# Minibinder against the *Burkholderia dolosa* lectin domain: what the interface wants

The binder covers a surface where several target strands lie side by side, flanked by loops. The middle of this surface is mostly greasy. One edge carries polar loop residues, another has a pair of acidic residues, and the target's last residue, a lysine, sits at a corner. The target is a calcium-mediated lectin domain-containing protein from *Burkholderia dolosa*, and the binder is a 67-residue minibinder whose four strands supply nearly all the contacts.

Target sequence: MSASNTQISLQPNTRYGATVLVNSPVVQTVTLHIDGGNANGQQFVGSAASVTSNLGTYVFSTGASGKVTLDVTSDGASSSISVRDMLSSLGCVVAGASGKNDTHQLFNDALVVFNGPLK

Starting binder sequence: MRRRFRYILEIDEIDLNGDKRQIVKGSWELPEETDDVDDIEDENTIELDDGRILYIKLIREFVKDLN

In the starting model, binder residues Leu9, Ile11, Ile40, Ile46 and Leu58 cover the target's greasy centre, around Leu21, Leu90, Leu111 and Val113. Binder Trp28 and Pro31 sit over target Leu118, near the end of the chain. At the polar edge, binder Glu13 hydrogen-bonds to target Thr52, and the backbone of binder Ile23 hydrogen-bonds to target Asn54.

Both the structures and the verdicts on binding here are computed, and none of it has been measured. Each step changes the best design so far, called the parent.

## 1. Trp28Met

Trp28 is on the binder's second strand, where its large ring packs against target Asn115 and Leu118. The mutation swaps the ring for a slimmer, flexible, still greasy chain.

Versus the parent, the Trp28Met variant is probably the weaker binder, so the parent stays. Met28 still reaches Asn115 and Leu118, but nearby binder residues Tyr7 and Pro31 lose their packing on Asn115 and Pro117. A likely reason is that methionine fills less of this space than the broad tryptophan ring.

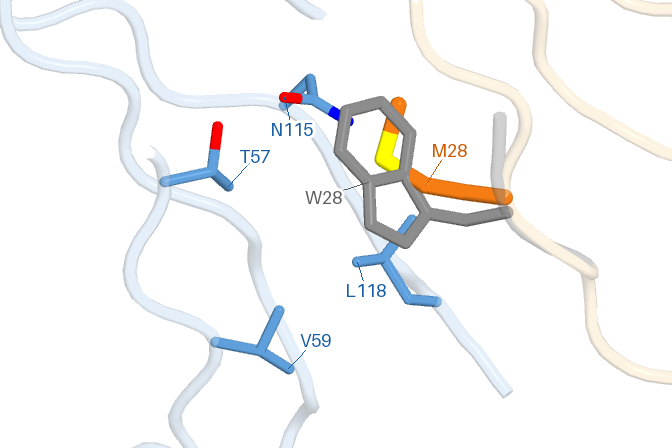
Trp28Met, with the old side chain in gray, the new one in orange and target residues Thr57, Val59, Asn115 and Leu118 in blue. Only one of the repeated predictions is pictured each time, with dashes for its possible hydrogen bonds; the discussion ignores those that don't recur across predictions.

## 2. Glu29Gln

Glu29 is next along the same strand. Its backbone pairs with the backbone of target Lys119, and its acidic side chain forms a salt bridge with that lysine. The mutation keeps the length and removes the charge.

Scored against the target, Glu29Gln is predicted to bring no change in affinity, and the parent is kept. Gln29 holds the backbone pairing and replaces the salt bridge with a hydrogen bond to Lys119. Binder Glu32 loses its own salt bridge to the same lysine. The charge on residue 29 therefore seems to contribute little, perhaps because the lysine is exposed to water anyway.

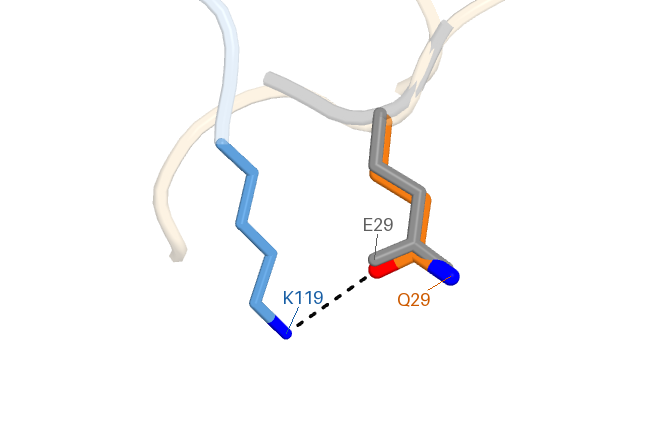
Glu29Gln beside target Lys119.

## 3. Ile56Leu

Ile56 is on the fourth strand, at the margin of the greasy centre, making only light contact with target Met86 and Leu87. Leucine has the same number of carbons, but branches one position further out.

With Ile56Leu, the complex is expected to strengthen, so this variant becomes the parent. Leu56 itself still makes only light contact, now with Leu87 and Val94. Other residues shift: Leu9 moves from target Val113 to Asn115, Ile11 packs on Val113, and Glu13 gains packing on Thr52. The change in shape may let the strands settle differently, but the direct contacts are too slight to settle the matter.

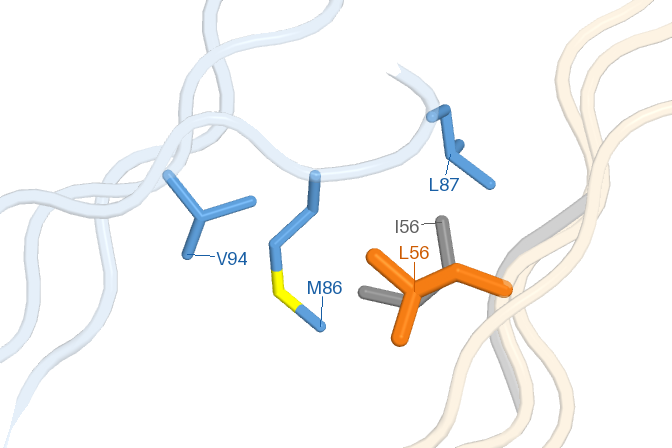
Ile56Leu near target Met86, Leu87 and Val94.

## 4. Ile46Phe

Ile46 is on the third strand, packed against target Met86 and Leu111. The mutation puts a bulky aromatic ring in place of a compact branched chain.

Versus the parent, the Ile46Phe variant is probably the weaker binder, and it is set aside. Phe46 keeps Leu111 but trades Met86 for Arg84 and Val94. The number of neighbours does not fall, so lost contact is not the explanation; the ring may simply be too large for a space that isoleucine fills well.

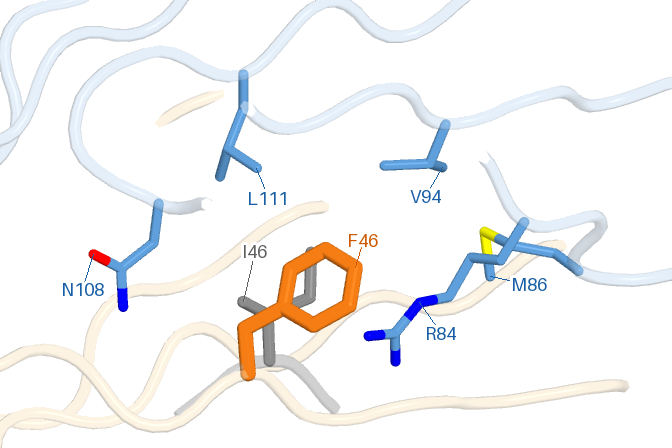
Ile46Phe with target Arg84, Met86, Val94, Asn108 and Leu111.

## 5. Asp49Asn

Asp49 is in the loop after the third strand. It packs on target His104 but also lies near target Asp102 and Asp109, which carry the same negative charge. The mutation removes the binder's charge at nearly constant size.

Scored against the target, Asp49Asn is predicted to leave affinity unchanged, so the parent remains. Asn49 no longer faces like charges, yet it gives up His104 and packs on Leu106 instead. Relief from repulsion may be offset by the lost histidine contact, or the repulsion may have been weak from the start.

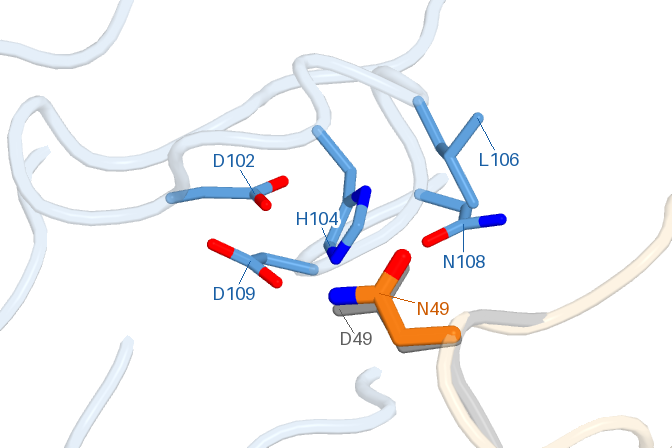
Asp49Asn among target Asp102, His104, Leu106, Asn108 and Asp109.

## 6. Tyr7Leu

Tyr7 is on the first strand. In the current parent it makes only slight contact with target Leu90. The mutation removes both the ring and its hydroxyl, leaving a smaller greasy side chain.

With Tyr7Leu, the complex is expected to hold about as well as before, and the parent is unchanged. Leu7 packs on target Asn115, while Leu9 returns to Val113 and Val24 packs on Thr19 and Leu21. Since the tyrosine was contributing little in this model, a plain greasy residue seems able to stand in for it.

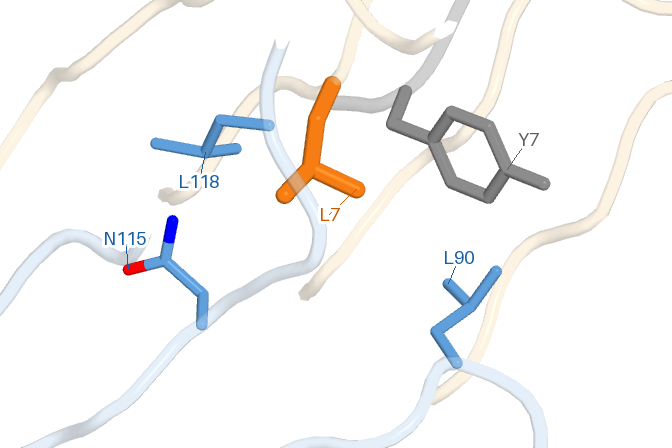
Tyr7Leu with target Leu90, Asn115 and Leu118.

## 7. Glu29Asp

In the current parent's model, Glu29 sits further from Lys119 than it did at the start and only grazes target Leu118. The mutation keeps the acid but shortens its chain by one carbon.

Versus the parent, the Glu29Asp variant is probably the weaker binder, so it is not carried forward. Asp29 has no lasting contact with the target, and binder Leu30 loses its packing on Pro117. The shorter side chain probably holds its charge too close to the strand to reach anything useful.

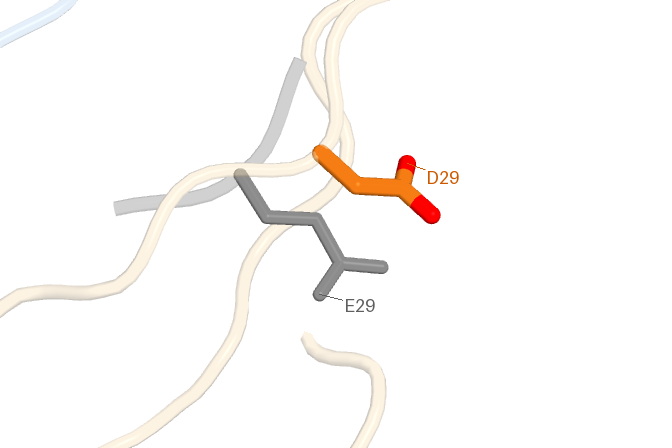
Glu29Asp, where no target residue is close enough to be drawn.

## 8. Trp28Tyr

Trp28 packs on target Asn115 and Leu118, and in this parent its side chain also hydrogen-bonds to the backbone of Pro117. The mutation keeps an aromatic ring but makes it smaller.

Scored against the target, Trp28Tyr is predicted to cost affinity, and the parent stays in place. Tyr28 packs on the same two residues but loses the hydrogen bond to Pro117. Tyr7 gains contacts with Leu90 and Gly116, which evidently do not compensate. Being aromatic does not seem to be enough here; the larger ring and its hydrogen bond probably matter too.

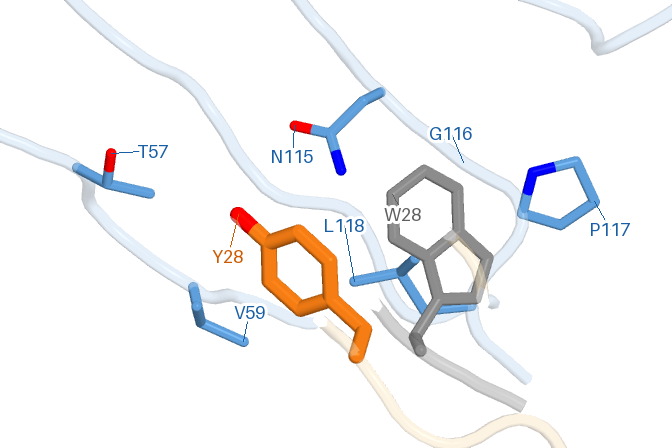
Trp28Tyr with target Thr57, Val59, Asn115, Gly116, Pro117 and Leu118.

## 9. Trp28Met in the current parent

This is the mutation from step 1, now made alongside Leu56. The tryptophan it removes packs on target Asn115 and Leu118 and hydrogen-bonds to the backbone of Pro117.

With Trp28Met, the complex is expected to weaken severely, so the parent is retained. Met28 keeps only the packing on Leu118. Methionine has neither the ring's breadth nor a group that can replace its hydrogen bond, which may be why the predicted loss is larger here than in step 1, where no such bond was modelled.

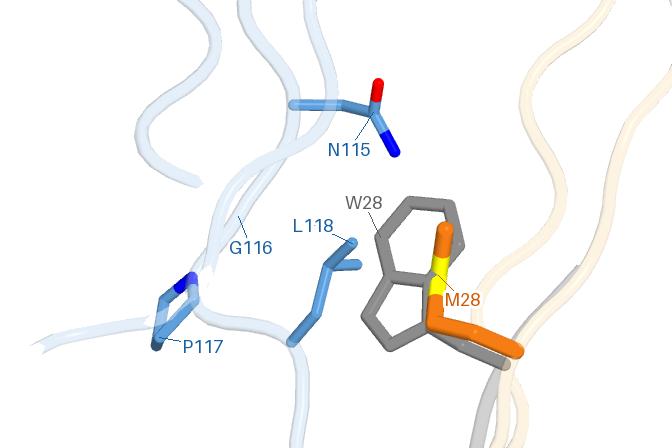
Trp28Met in the current parent, with target Asn115, Gly116, Pro117 and Leu118.

## 10. Leu9Gly

Leu9 is in the middle of the first strand and packs on target Asn115, having packed on Val113 in the starting model. The mutation removes its whole side chain.

Versus the parent, the Leu9Gly variant is probably a much weaker binder, and it goes no further. The model does not settle on a reliable placement, so its new contacts cannot be read. The likely reason is the hole left in the greasy centre, together with the extra flexibility glycine gives a strand.

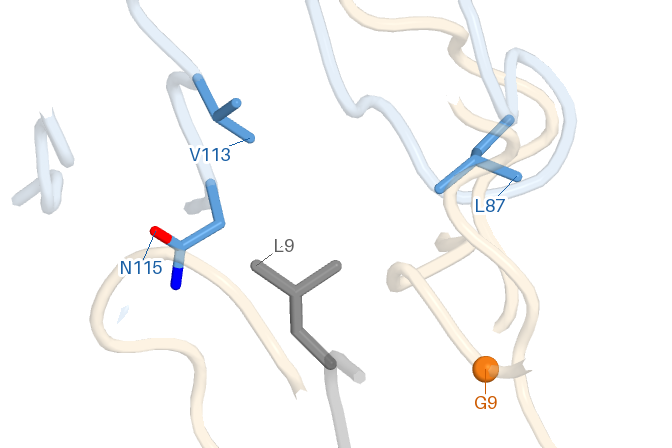
Leu9Gly laid onto the earlier design's pose, with target Leu87, Val113 and Asn115.

## 11. Arg21Asn

Arg21 is on the second strand, at the polar edge. Its long side chain packs on target Val51 and hydrogen-bonds to the backbone of Thr52. The mutation leaves a short, uncharged side chain.

Scored against the target, Arg21Asn is predicted to lose affinity, so the parent is kept. Asn21 makes no stable contact with the target, and Glu13 loses its packing on Thr52. Asparagine is still polar, so the problem is probably reach.

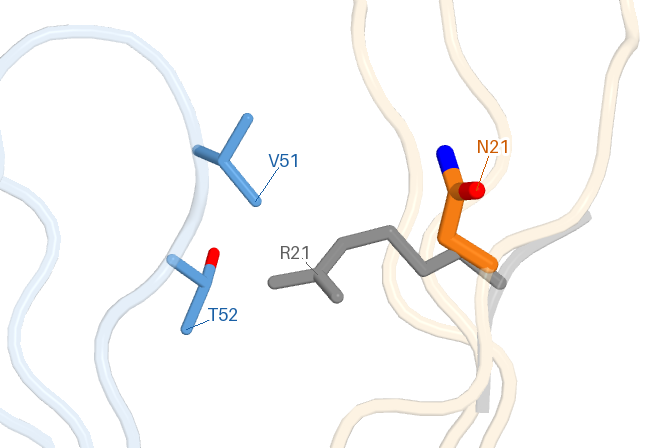
Arg21Asn with target Val51 and Thr52.

## 12. Arg60Gln

Arg60 is on the fourth strand and only brushes target Leu90. The mutation removes its positive charge and shortens it somewhat.

With Arg60Gln, the complex is expected to weaken severely, and the parent carries on. The contacts do not explain this. Gln60 packs on Leu90 more firmly than the arginine did, and Tyr7 gains contacts with Gly116 and Leu118, while Leu9, Ile11 and Glu13 each lose one. The arginine may do work that a list of target contacts does not capture.

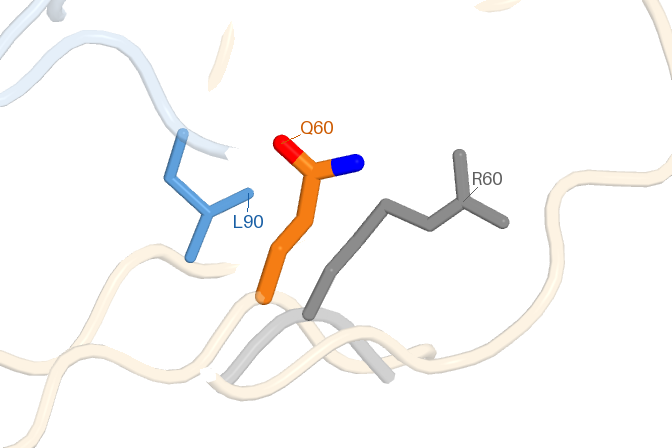
Arg60Gln beside target Leu90.

## 13. Val24Thr

Val24 is on the second strand, lightly touching target Thr19, Leu21 and Asn54. Threonine has nearly the same shape, but swaps a methyl group for a hydroxyl.

Versus the parent, the Val24Thr variant is probably a much weaker binder, so it is dropped. Thr24 still grazes Thr19 and Asn54 but no longer reaches Leu21. As size barely changes, the likely cost is burying a hydroxyl where a greasy group sat, though such light contacts make this a tentative reading.

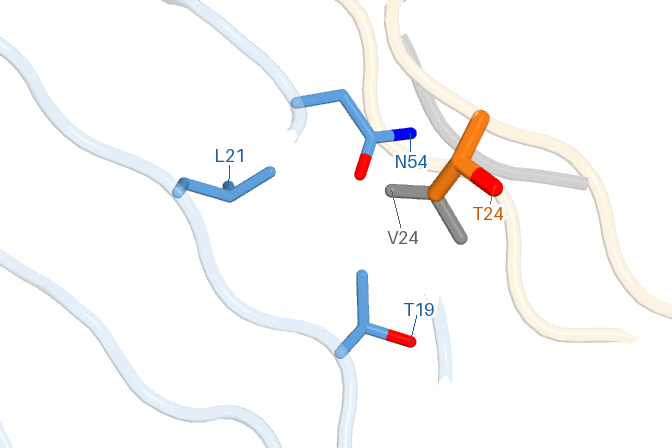
Val24Thr with target Thr19, Leu21 and Asn54.

## 14. Glu29Leu

The parent's Glu29 still makes only a light contact with target Leu118. This mutation replaces the acid with a greasy side chain.

Scored against the target, Glu29Leu is predicted to gain affinity, and it becomes the parent, joining Ile56Leu. Leu29 packs on Lys119, and its backbone pairs with that residue's backbone. Binder Arg4 also packs on Lys119, despite their like charges. Leucine probably suits the site because it can lie along the carbon chain of the lysine without needing a charge partner, which agrees with the small effect of losing the charge in step 2.

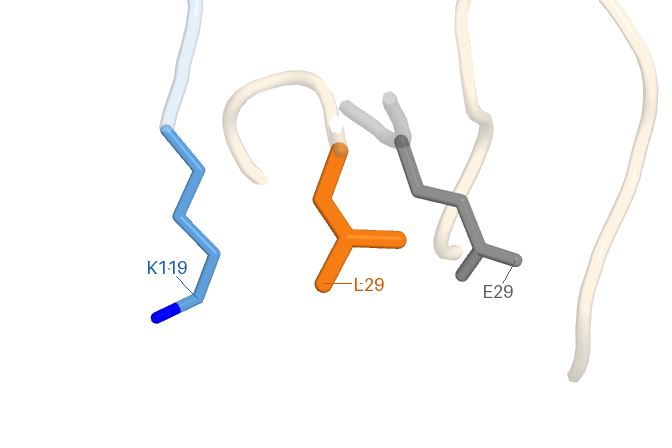
Glu29Leu beside target Lys119.

## 15. Ile23Phe

Ile23 is on the second strand. It packs on target Thr52, and its backbone hydrogen-bonds to Asn54. The mutation introduces a much larger aromatic side chain.

With Ile23Phe, the complex is expected to weaken severely, so the parent remains. Phe23 keeps the backbone bond and touches more of the target, adding Leu21 and Asn54. Meanwhile, Val24 loses its packing on Leu21. The added contacts may come at the price of crowding.

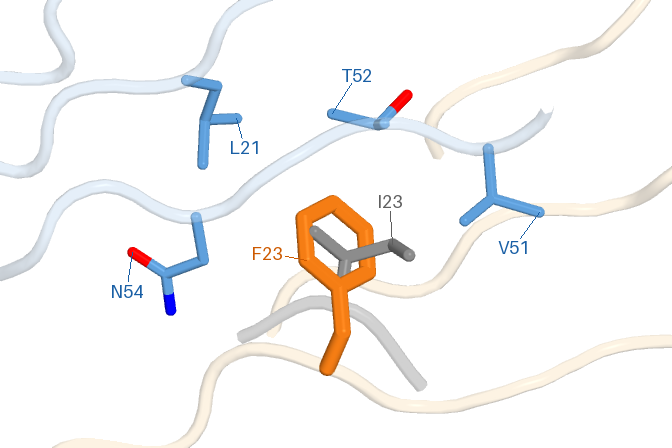
Ile23Phe with target Leu21, Val51, Thr52 and Asn54.

## 16. Ile59Phe

Ile59 is on the fourth strand and only skims target Leu90. The mutation again trades a branched chain for a bulky ring.

Versus the parent, the Ile59Phe variant is probably a much weaker binder, and the parent stands. Phe59 touches Leu90 just as lightly, while Tyr7 loses its hydrogen bond to the backbone of Gly116. That single loss hardly accounts for so large a drop; the ring may disturb packing within the binder itself.

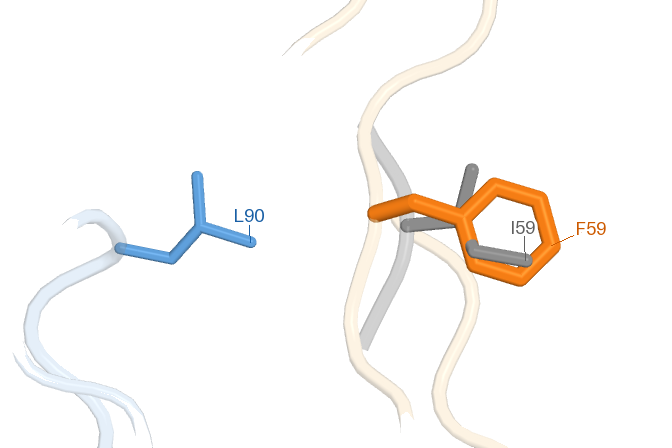
Ile59Phe beside target Leu90.

## The resulting design

The best design is the starting binder with Ile56Leu plus Glu29Leu. It is predicted to bind far more strongly than the start, with a confidently modelled interface.

Final binder sequence: MRRRFRYILEIDEIDLNGDKRQIVKGSWLLPEETDDVDDIEDENTIELDDGRILYLKLIREFVKDLN

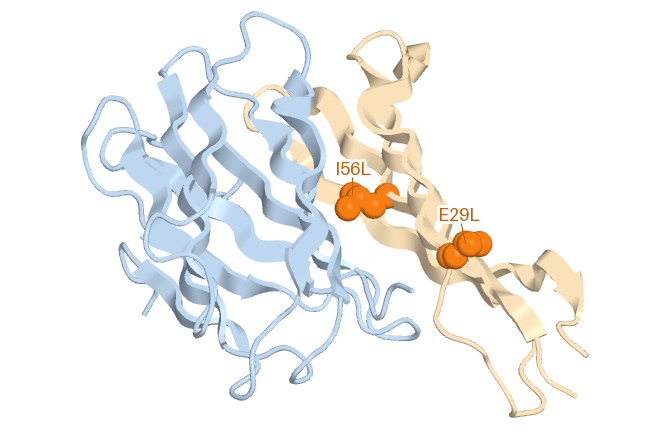
The whole final complex, with the target in pale blue, the binder in pale orange and the side chains that differ from the start as orange spheres.

## What this target wants from a binder

The predictions favor a broad tryptophan at binder position 28, over target Asn115 and Leu118; methionine, tried twice, and tyrosine both fall short. Beside it, at position 29, they favor a greasy leucine against Lys119. Glutamine merely matches glutamate there, and the shorter aspartate does worse, so a salt bridge to this lysine looks dispensable.

In the greasy centre, position 9 needs a real side chain, and position 24 appears to prefer valine to a polar look-alike. Positions 23, 46 and 59 favor isoleucine over phenylalanine, even where the larger ring finds extra contacts. Leucine at position 56 is favored over isoleucine, though the reason remains unclear.

At the polar edge, position 21 calls for a long side chain that can reach Val51 and Thr52. Arginine at position 60 is worth keeping, for reasons the contacts do not show. Positions 7 and 49 look more forgiving, at least for the single substitution tried at each. What to avoid, on these predictions, is carving holes in the centre, burying new polar groups there, or forcing large rings into places that already fit a compact side chain.